Biochemist: The target is a DUF4242 domain-containing protein: MATRTFTPEQLEEFDVPYTNLHDEQVDSRRWADTRRCVFRAPDDGKTYEVTYQVPATEHQECDTWFDQDQITAAEVEQVPVTVMQWKPCT

The starting nanobody, numbered sequentially along its chain, is: EVQLLESGGGEVQPGGSLRLSCAASGFTISDWTMSWYRQAPGKQREWVSVILRKGITYYAESVKGRFTISRDNAKNTLYLQMSSLRAEDTAVYYCTSLEYPENPGLRGKEYWGQGTLVTVKP

The two are predicted to dock like this:
């Protein structure tokens, strides 16, 4: 699995997680929601995913990057997938 | 409604220059990340250049030093100045924008123009 490490400063320069190709909530806590974001790194044109957090309310505060100095991001790509569905018989 | 309209494509001799334009509507061009992509016949789409909201620019290694991305905020238009063109630069060039949502956690939407053809004659 290909990975790249980013600093919080690099991610902020890239406007990550605001500028993204995909973003979804993956967990929710009383004080913070955990989210997954897919973004294109401007300096190499490749696509990565990271996990970050946001305050659960406007009165909460949390570190976007979980107080990490280095964020390891997996390189990702969109691939088609086939899923099995249960459908009525015709 | 967000629209991106490319223009400026055409035929050019090797070593020549072209300037591509992308007129944006439905958003303010300096508020979002703007990029150029290209696709040669039979090849996968390839990133060319990007300009970030704050004006920082990046280029693919294959075009660095020959292409310059810029924008004119008064005309709401993105540009790609291409110089020292080569046969391998022949492609349909696409203007793209990536929405900057006000809050983290909102999915940014990606918009694409219809493309403009650049042909570098052998």
């Amino acid at each position: 699995m290909a990975t790249r490490t980013f600093t919080p400063e690099q991610l902020e320069e890239f406007d990550v997680p605001y500028t993204n190709l995909h973003d979804e909530q993956v967990d929710s806590r009383r004080w913070a929601d955990t989210r997954r974001c897919v973004f294109r790194a401007p300096d190499d044109g490749k696509t990565y995913e990271v996990t970050y957090q946001v305050p659960a309310t406007e009165h909460q505060e949390c570190d976007t990057w979980f107080d990490q100095d280095q964020i390891t991001a997996a390189e990702v790509e969109q691939v088609p997938v086939t899923v099995m569905q249960w459908k009525p018989c015709t | 409604e967000v629209q991106l309209l490319e223009s400026g494509g055409g035929e050019v001799q090797p070593g020549g220059s072209l300037r591509l334009s992308c007129a944006a509507s439905g958003f303010t061009i300096s508020d979002w990340t703007m990029s150029w992509y290209r696709q040669a016949p039979g090849k996968q789409r390839e990133w060319v250049s990007v300009i970030l909201r704050k004006g920082i620019t990046y280029y693919a290694e294959s075009v660095k030093g020959r292409f310059t991305i810029s924008r004119d905020n008064a005309k709401n238009t993105l540009y790609l100045q291409m110089s020292s063109l080569r046969a391998e630069d022949t492609a349909v060039y696409y203007c793209t924008s990536l929405e900057y949502p006000e809050n983290p956690g909102l999915r940014g939407k990606e918009y694409w123009g219809q493309g403009t053809l650049v042909t570098v004659k052998p």

Structural biologist: All structures and outcomes here are computed predictions, plausible but untested by experiment.

Biochemist: The first round is Y58->R in the binder's CDR2. The tyrosine hydrogen-bonds to target E13 and rests against F14, P42 and D43. Is the mutation likely to harm binding?

Structural biologist: Yes, likely harmful. The variant cannot be placed reliably, but arginine probably makes a poor substitute for a ring fitted against phenylalanine and proline.

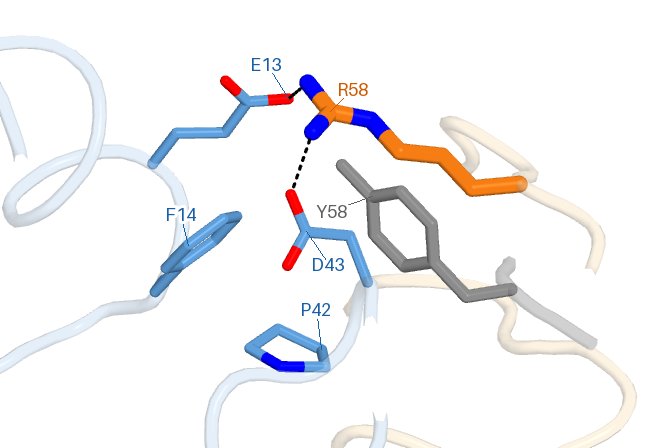
Y58->R, with the old side chain gray, the new one orange, and target E13, F14, P42 and D43 blue. The close-ups each come from a single predicted structure, whose polar contacts are dashed; the discussion ignores those that don't recur across predictions.

Biochemist: In CDR3, R107 lies against target H22 and hydrogen-bonds to it. Is the binder worse than the parent sequence after R107->L?

Structural biologist: No, predicted binding is about the same. Leucine keeps the contact without the hydrogen bond, suggesting that bond is worth little. Elsewhere, binder R53 settles against target D15.

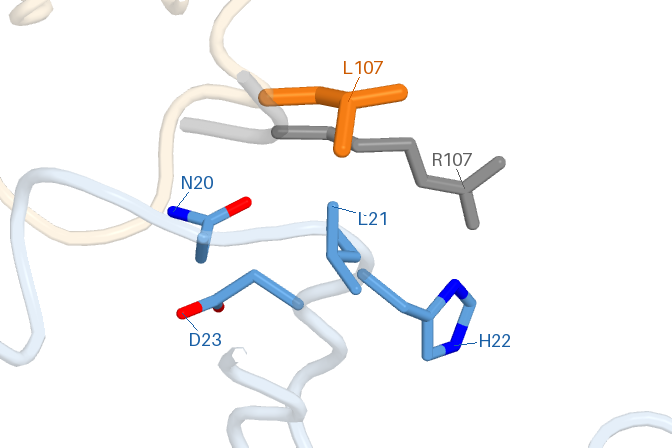
R107->L with target N20, L21, H22 and D23.

Biochemist: Any penalty from R107->H, replacing the same arginine beside target H22?

Structural biologist: None predicted, and no bonus either. Histidine also leans on H22, which apparently accepts varied partners. Binder P104 loses touch with target Y52 at no evident cost.

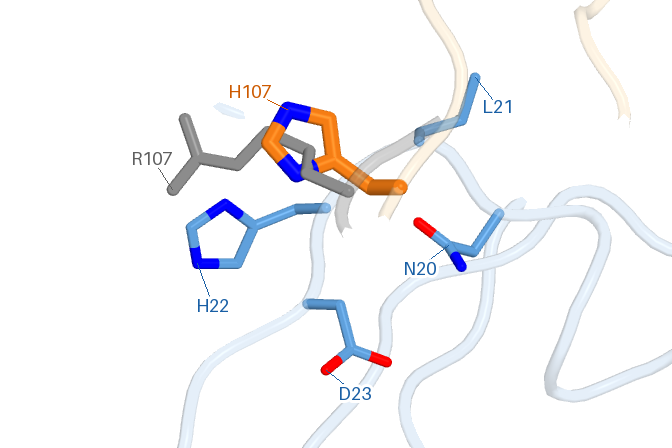
R107->H with target N20, L21, H22 and D23.

Biochemist: Y58->N removes the ring from target E13, F14, P42 and D43. Is that likely to hurt?

Structural biologist: Yes, likely very harmful. No dependable pose emerges. Asparagine can form hydrogen bonds, but is presumably too short to reach E13 while covering the nonpolar surface.

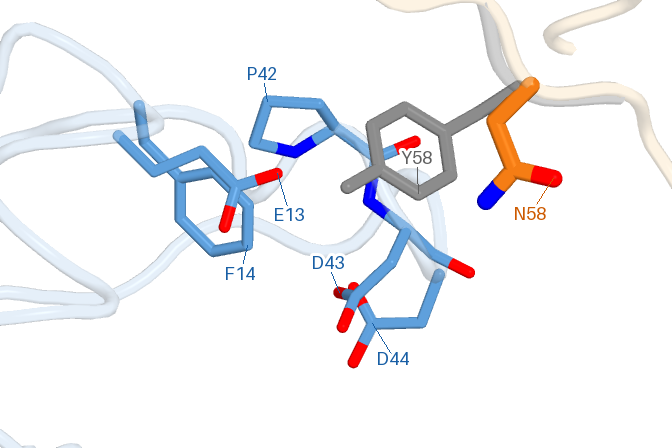
Y58->N overlaid on the parent's pose, with target E13, F14, P42, D43 and D44.

Biochemist: N103 in CDR3 only grazes target Y18. Does N103->H make a worse binder?

Structural biologist: No, it is expected to bind much like the parent sequence. Histidine also just brushes Y18, so this position seems peripheral.

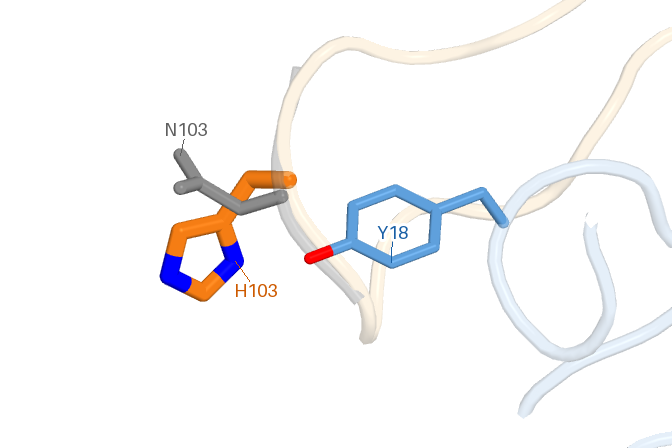
N103->H with target Y18.

Biochemist: I56 in CDR2 sits against target E13. Any penalty from I56->Y?

Structural biologist: Yes, a predicted penalty. The larger ring may crowd this spot, though the pose is too uncertain to show the cause.

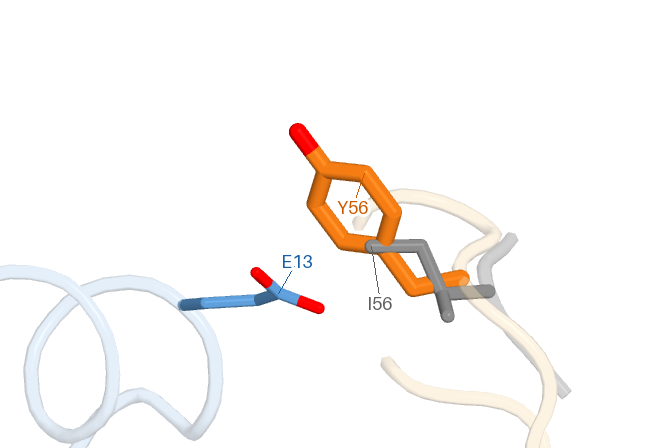
I56->Y with target E13.

Biochemist: Y58->L puts leucine where tyrosine meets target E13, F14, P42 and D43. Is it likely to be harmful?

Structural biologist: Yes, it likely weakens binding. Its contacts are uncertain, but leucine has neither a flat ring nor a hydroxyl, so hydrophobicity alone appears insufficient.

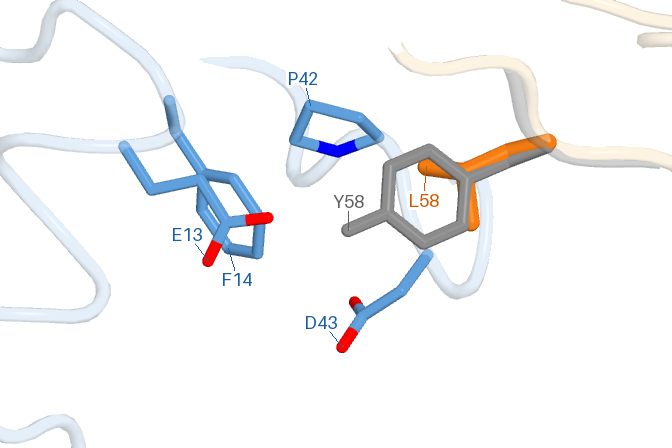
Y58->L overlaid on the parent's pose, with target E13, F14, P42 and D43.

Biochemist: T33 in CDR1 scarcely reaches target T19. Is the binder worse after T33->N?

Structural biologist: No, modelled binding is similar. Asparagine skims target F14, D15 and T19, probably too lightly to matter, while binder P104 slips off target Y52.

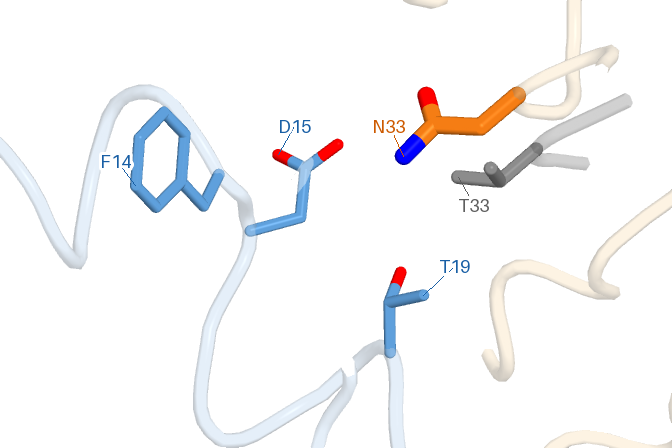
T33->N with target F14, D15 and T19.

Biochemist: P104 in CDR3 nestles among target Y18, Y52 and V54. Does P104->T carry a penalty?

Structural biologist: Yes, a computed penalty, with no trustworthy pose. Proline plausibly both fills this hydrophobic patch and stiffens the loop, and polar threonine would do each less well.

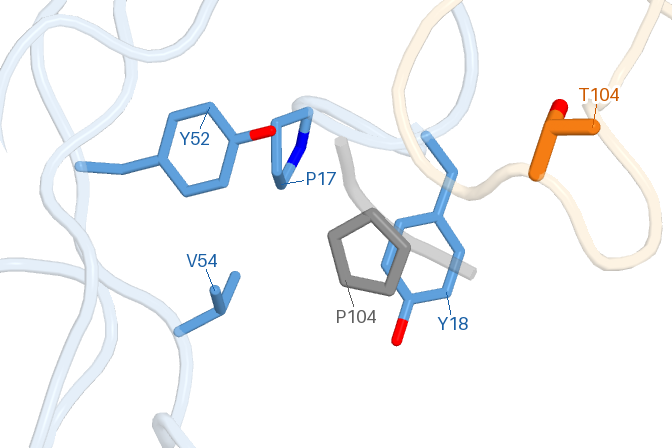
P104->T overlaid on the parent's pose, with target P17, Y18, Y52 and V54.

Biochemist: The parent sequence is still the starting one, with R107 touching and hydrogen-bonding to target H22. Is R107->T likely to harm binding?

Structural biologist: No, likely beneficial, and it becomes the parent sequence. Threonine stays against H22 and hydrogen-bonds to the backbone of target D23. Arginine, leucine and histidine all lack that bond, so a hydroxyl on a short side chain may be what helps.

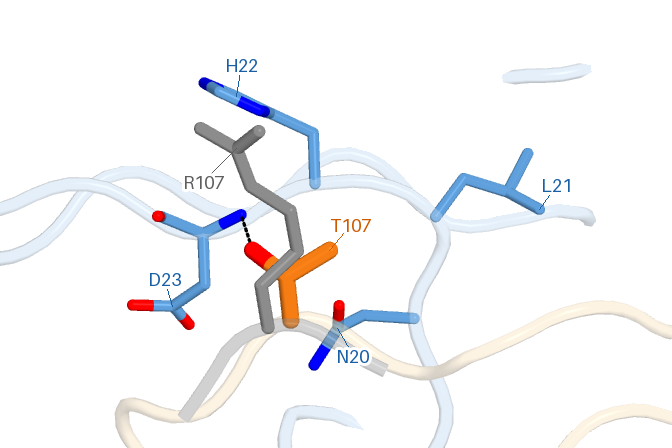
R107->T with target N20, L21, H22 and D23.

Biochemist: L106 in CDR3 hydrogen-bonds through its backbone to target N20. Is the binder worse than this new parent after L106->G?

Structural biologist: Yes, it is predicted to bind worse. The backbone bond survives, but binder P104 loses target Y52 and V54. Glycine's flexibility may loosen the loop that holds the proline in place.

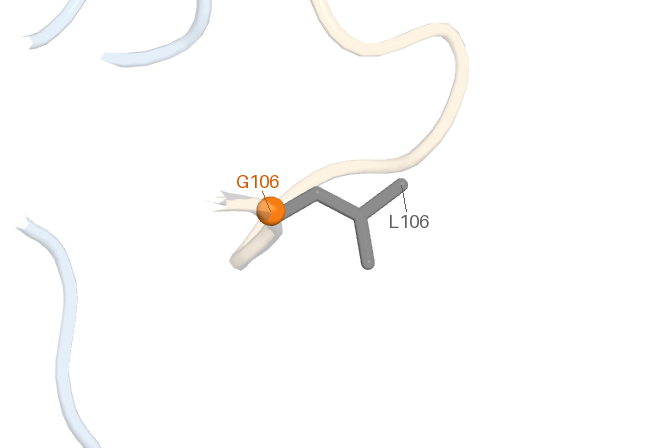
L106->G, with no target residue near enough to draw.

Biochemist: Y100 in CDR3 rests on target D15 and Y18. Any penalty from Y100->I?

Structural biologist: Yes, a penalty is expected. Isoleucine touches both, but its neighbors shift. Binder L98 loses target N20 and L21, while binder T107 trades its contact with target H22 for those two, hydrogen-bonding to N20. The shorter, branched side chain may distort the loop's fit.

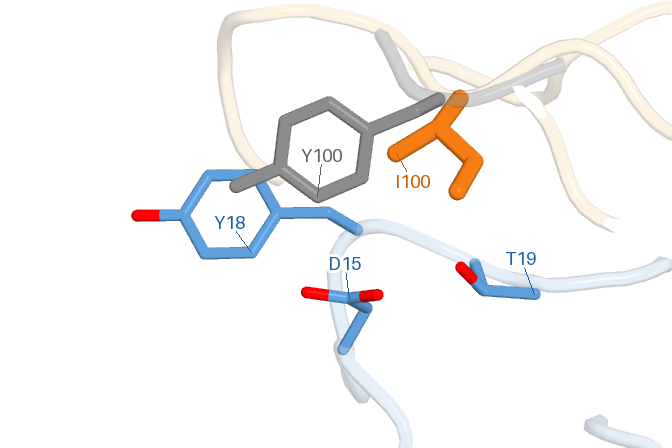
Y100->I with target D15, Y18 and T19.

Biochemist: Y100->F takes only the hydroxyl from that ring on target D15 and Y18. Likely harmful?

Structural biologist: No, likely neutral, so tyrosine stays. Phenylalanine preserves both contacts, suggesting that the flat surface matters more than the hydroxyl.

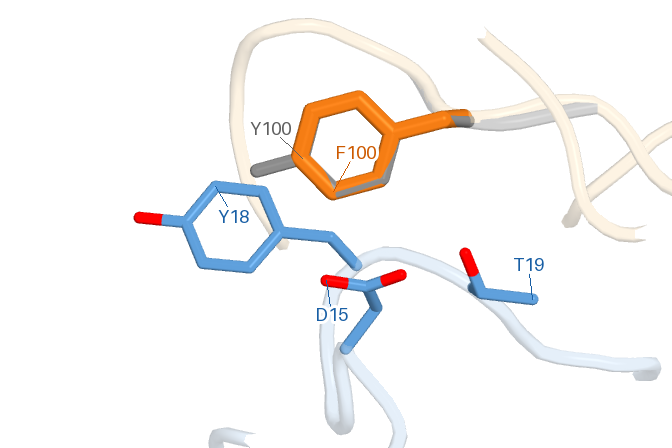
Y100->F with target D15, Y18 and T19.

Biochemist: K54 in CDR2 has no lasting contact with the target. Does K54->R make the binder worse?

Structural biologist: No, computed binding is about level, and lysine stays. Arginine hydrogen-bonds to the backbone of target E12 and E13 and forms a salt bridge with D15. These contacts don't explain why nothing improves.

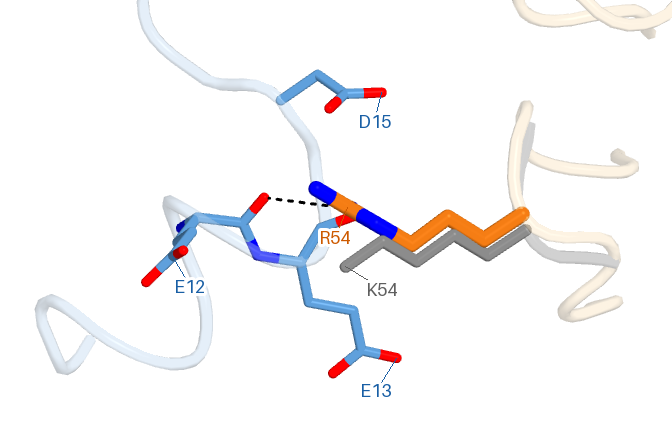
K54->R with target E12, E13 and D15.

Biochemist: Back at the tyrosine on target D15 and Y18, any penalty from Y100->R?

Structural biologist: None; it's a predicted bonus, and it joins T107 in the parent sequence. Arginine retains both contacts and adds a salt bridge to D15. Its long chain and flat guanidinium group probably stand in for the ring while complementing the aspartate's charge.

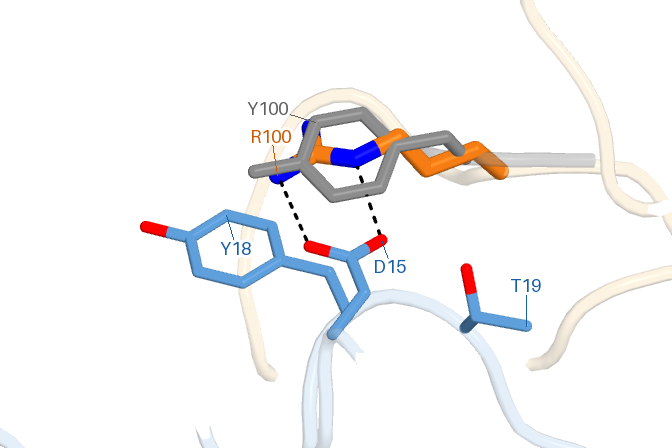
Y100->R with target D15, Y18 and T19.

Biochemist: In that parent, P101 in CDR3 only brushes target Y18 and N20. Is P101->H likely to hurt?

Structural biologist: No, it likely helps, and it is carried forward. The histidine's backbone hydrogen-bonds to the backbone of Y18, and binder E110 gains contact with target L21. Proline has no amide hydrogen and restricts the chain, so the gain may owe more to removing proline than to adding histidine.

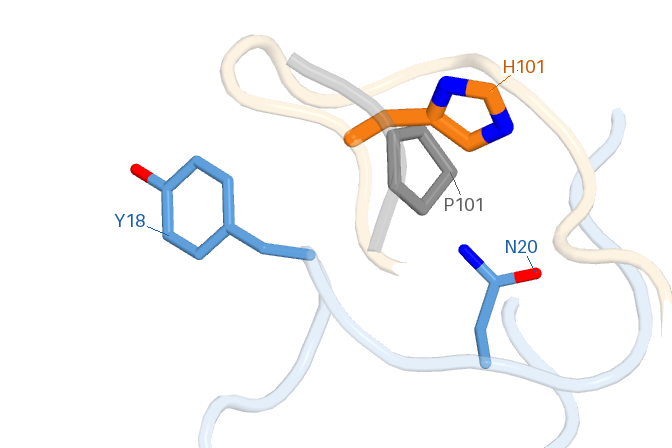
P101->H with target Y18 and N20.

Biochemist: L106 still makes its backbone bond to target N20. Is the binder worse than the updated parent after L106->I?

Structural biologist: No, it is predicted to bind about as well, and leucine stays. The bond persists. Either bulky residue presumably restrains the loop in a way glycine cannot.

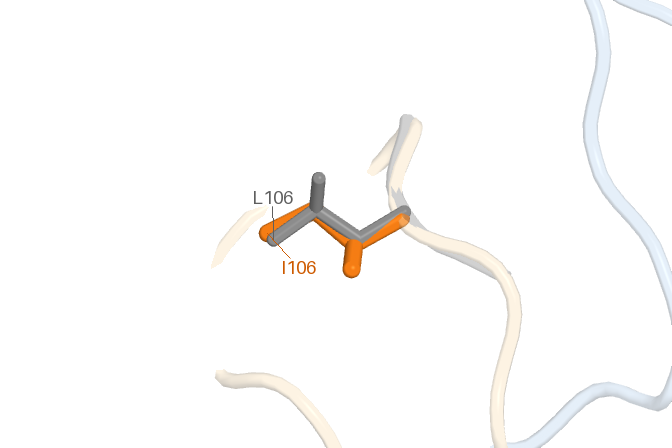
L106->I, with no target residue near enough to draw.

Biochemist: Y58 still hydrogen-bonds to target E13 and lies against F14, P42 and D43. Any penalty from Y58->E?

Structural biologist: Yes, a large predicted penalty. Glutamate touches P42 and D43 but loses E13 and F14. It gives up the ring, and its negative charge is probably repelled by E13 and D43.

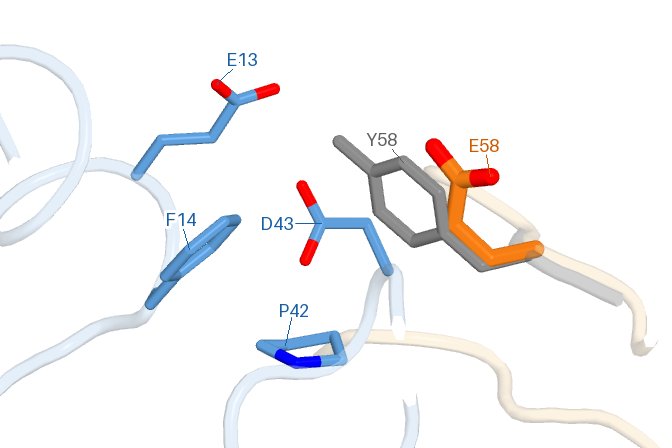
Y58->E with target E13, F14, P42 and D43.

Biochemist: Which design comes out best overall?

Structural biologist: The one combining R107->T, Y100->R and P101->H, which has a confidently modelled interface and is predicted to bind far better than the start: EVQLLESGGGEVQPGGSLRLSCAASGFTISDWTMSWYRQAPGKQREWVSVILRKGITYYAESVKGRFTISRDNAKNTLYLQMSSLRAEDTAVYYCTSLERHENPGLTGKEYWGQGTLVTVKP

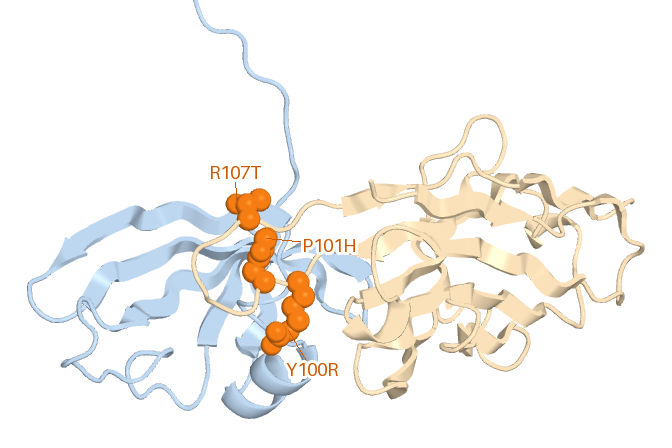
The final complex, with the target pale blue, the binder pale orange and the side chains that differ from the start as orange spheres.

Biochemist: What does this target want from a binder?

Structural biologist: In CDR2, the predictions favor tyrosine at 58, spanning target E13, F14, P42 and D43, and isoleucine over tyrosine at 56. In CDR3, they favor arginine at 100 against target D15 and Y18, a backbone able to bond with Y18 at 101, proline at 104 in the hydrophobic patch, and threonine at 107 reaching the backbone of target D23. Position 106 does well with leucine or isoleucine, and binder positions 33, 54 and 103 tolerate the mutations tried.

Other modelled contacts go untested. Binder Y37 and E110 hold target R40, binder W47, V50 and L52 cover the target loop from P42 to G45, and binder R53 pairs with target D15. Binder L98 lies along target T19 to L21, while the backbone of binder G105 bonds to target R35 and Y52, and that of G108 to target N20.

The predictions argue against isoleucine at binder position 100, threonine at 104, glycine at 106 and, above all, a short polar or acidic side chain at 58.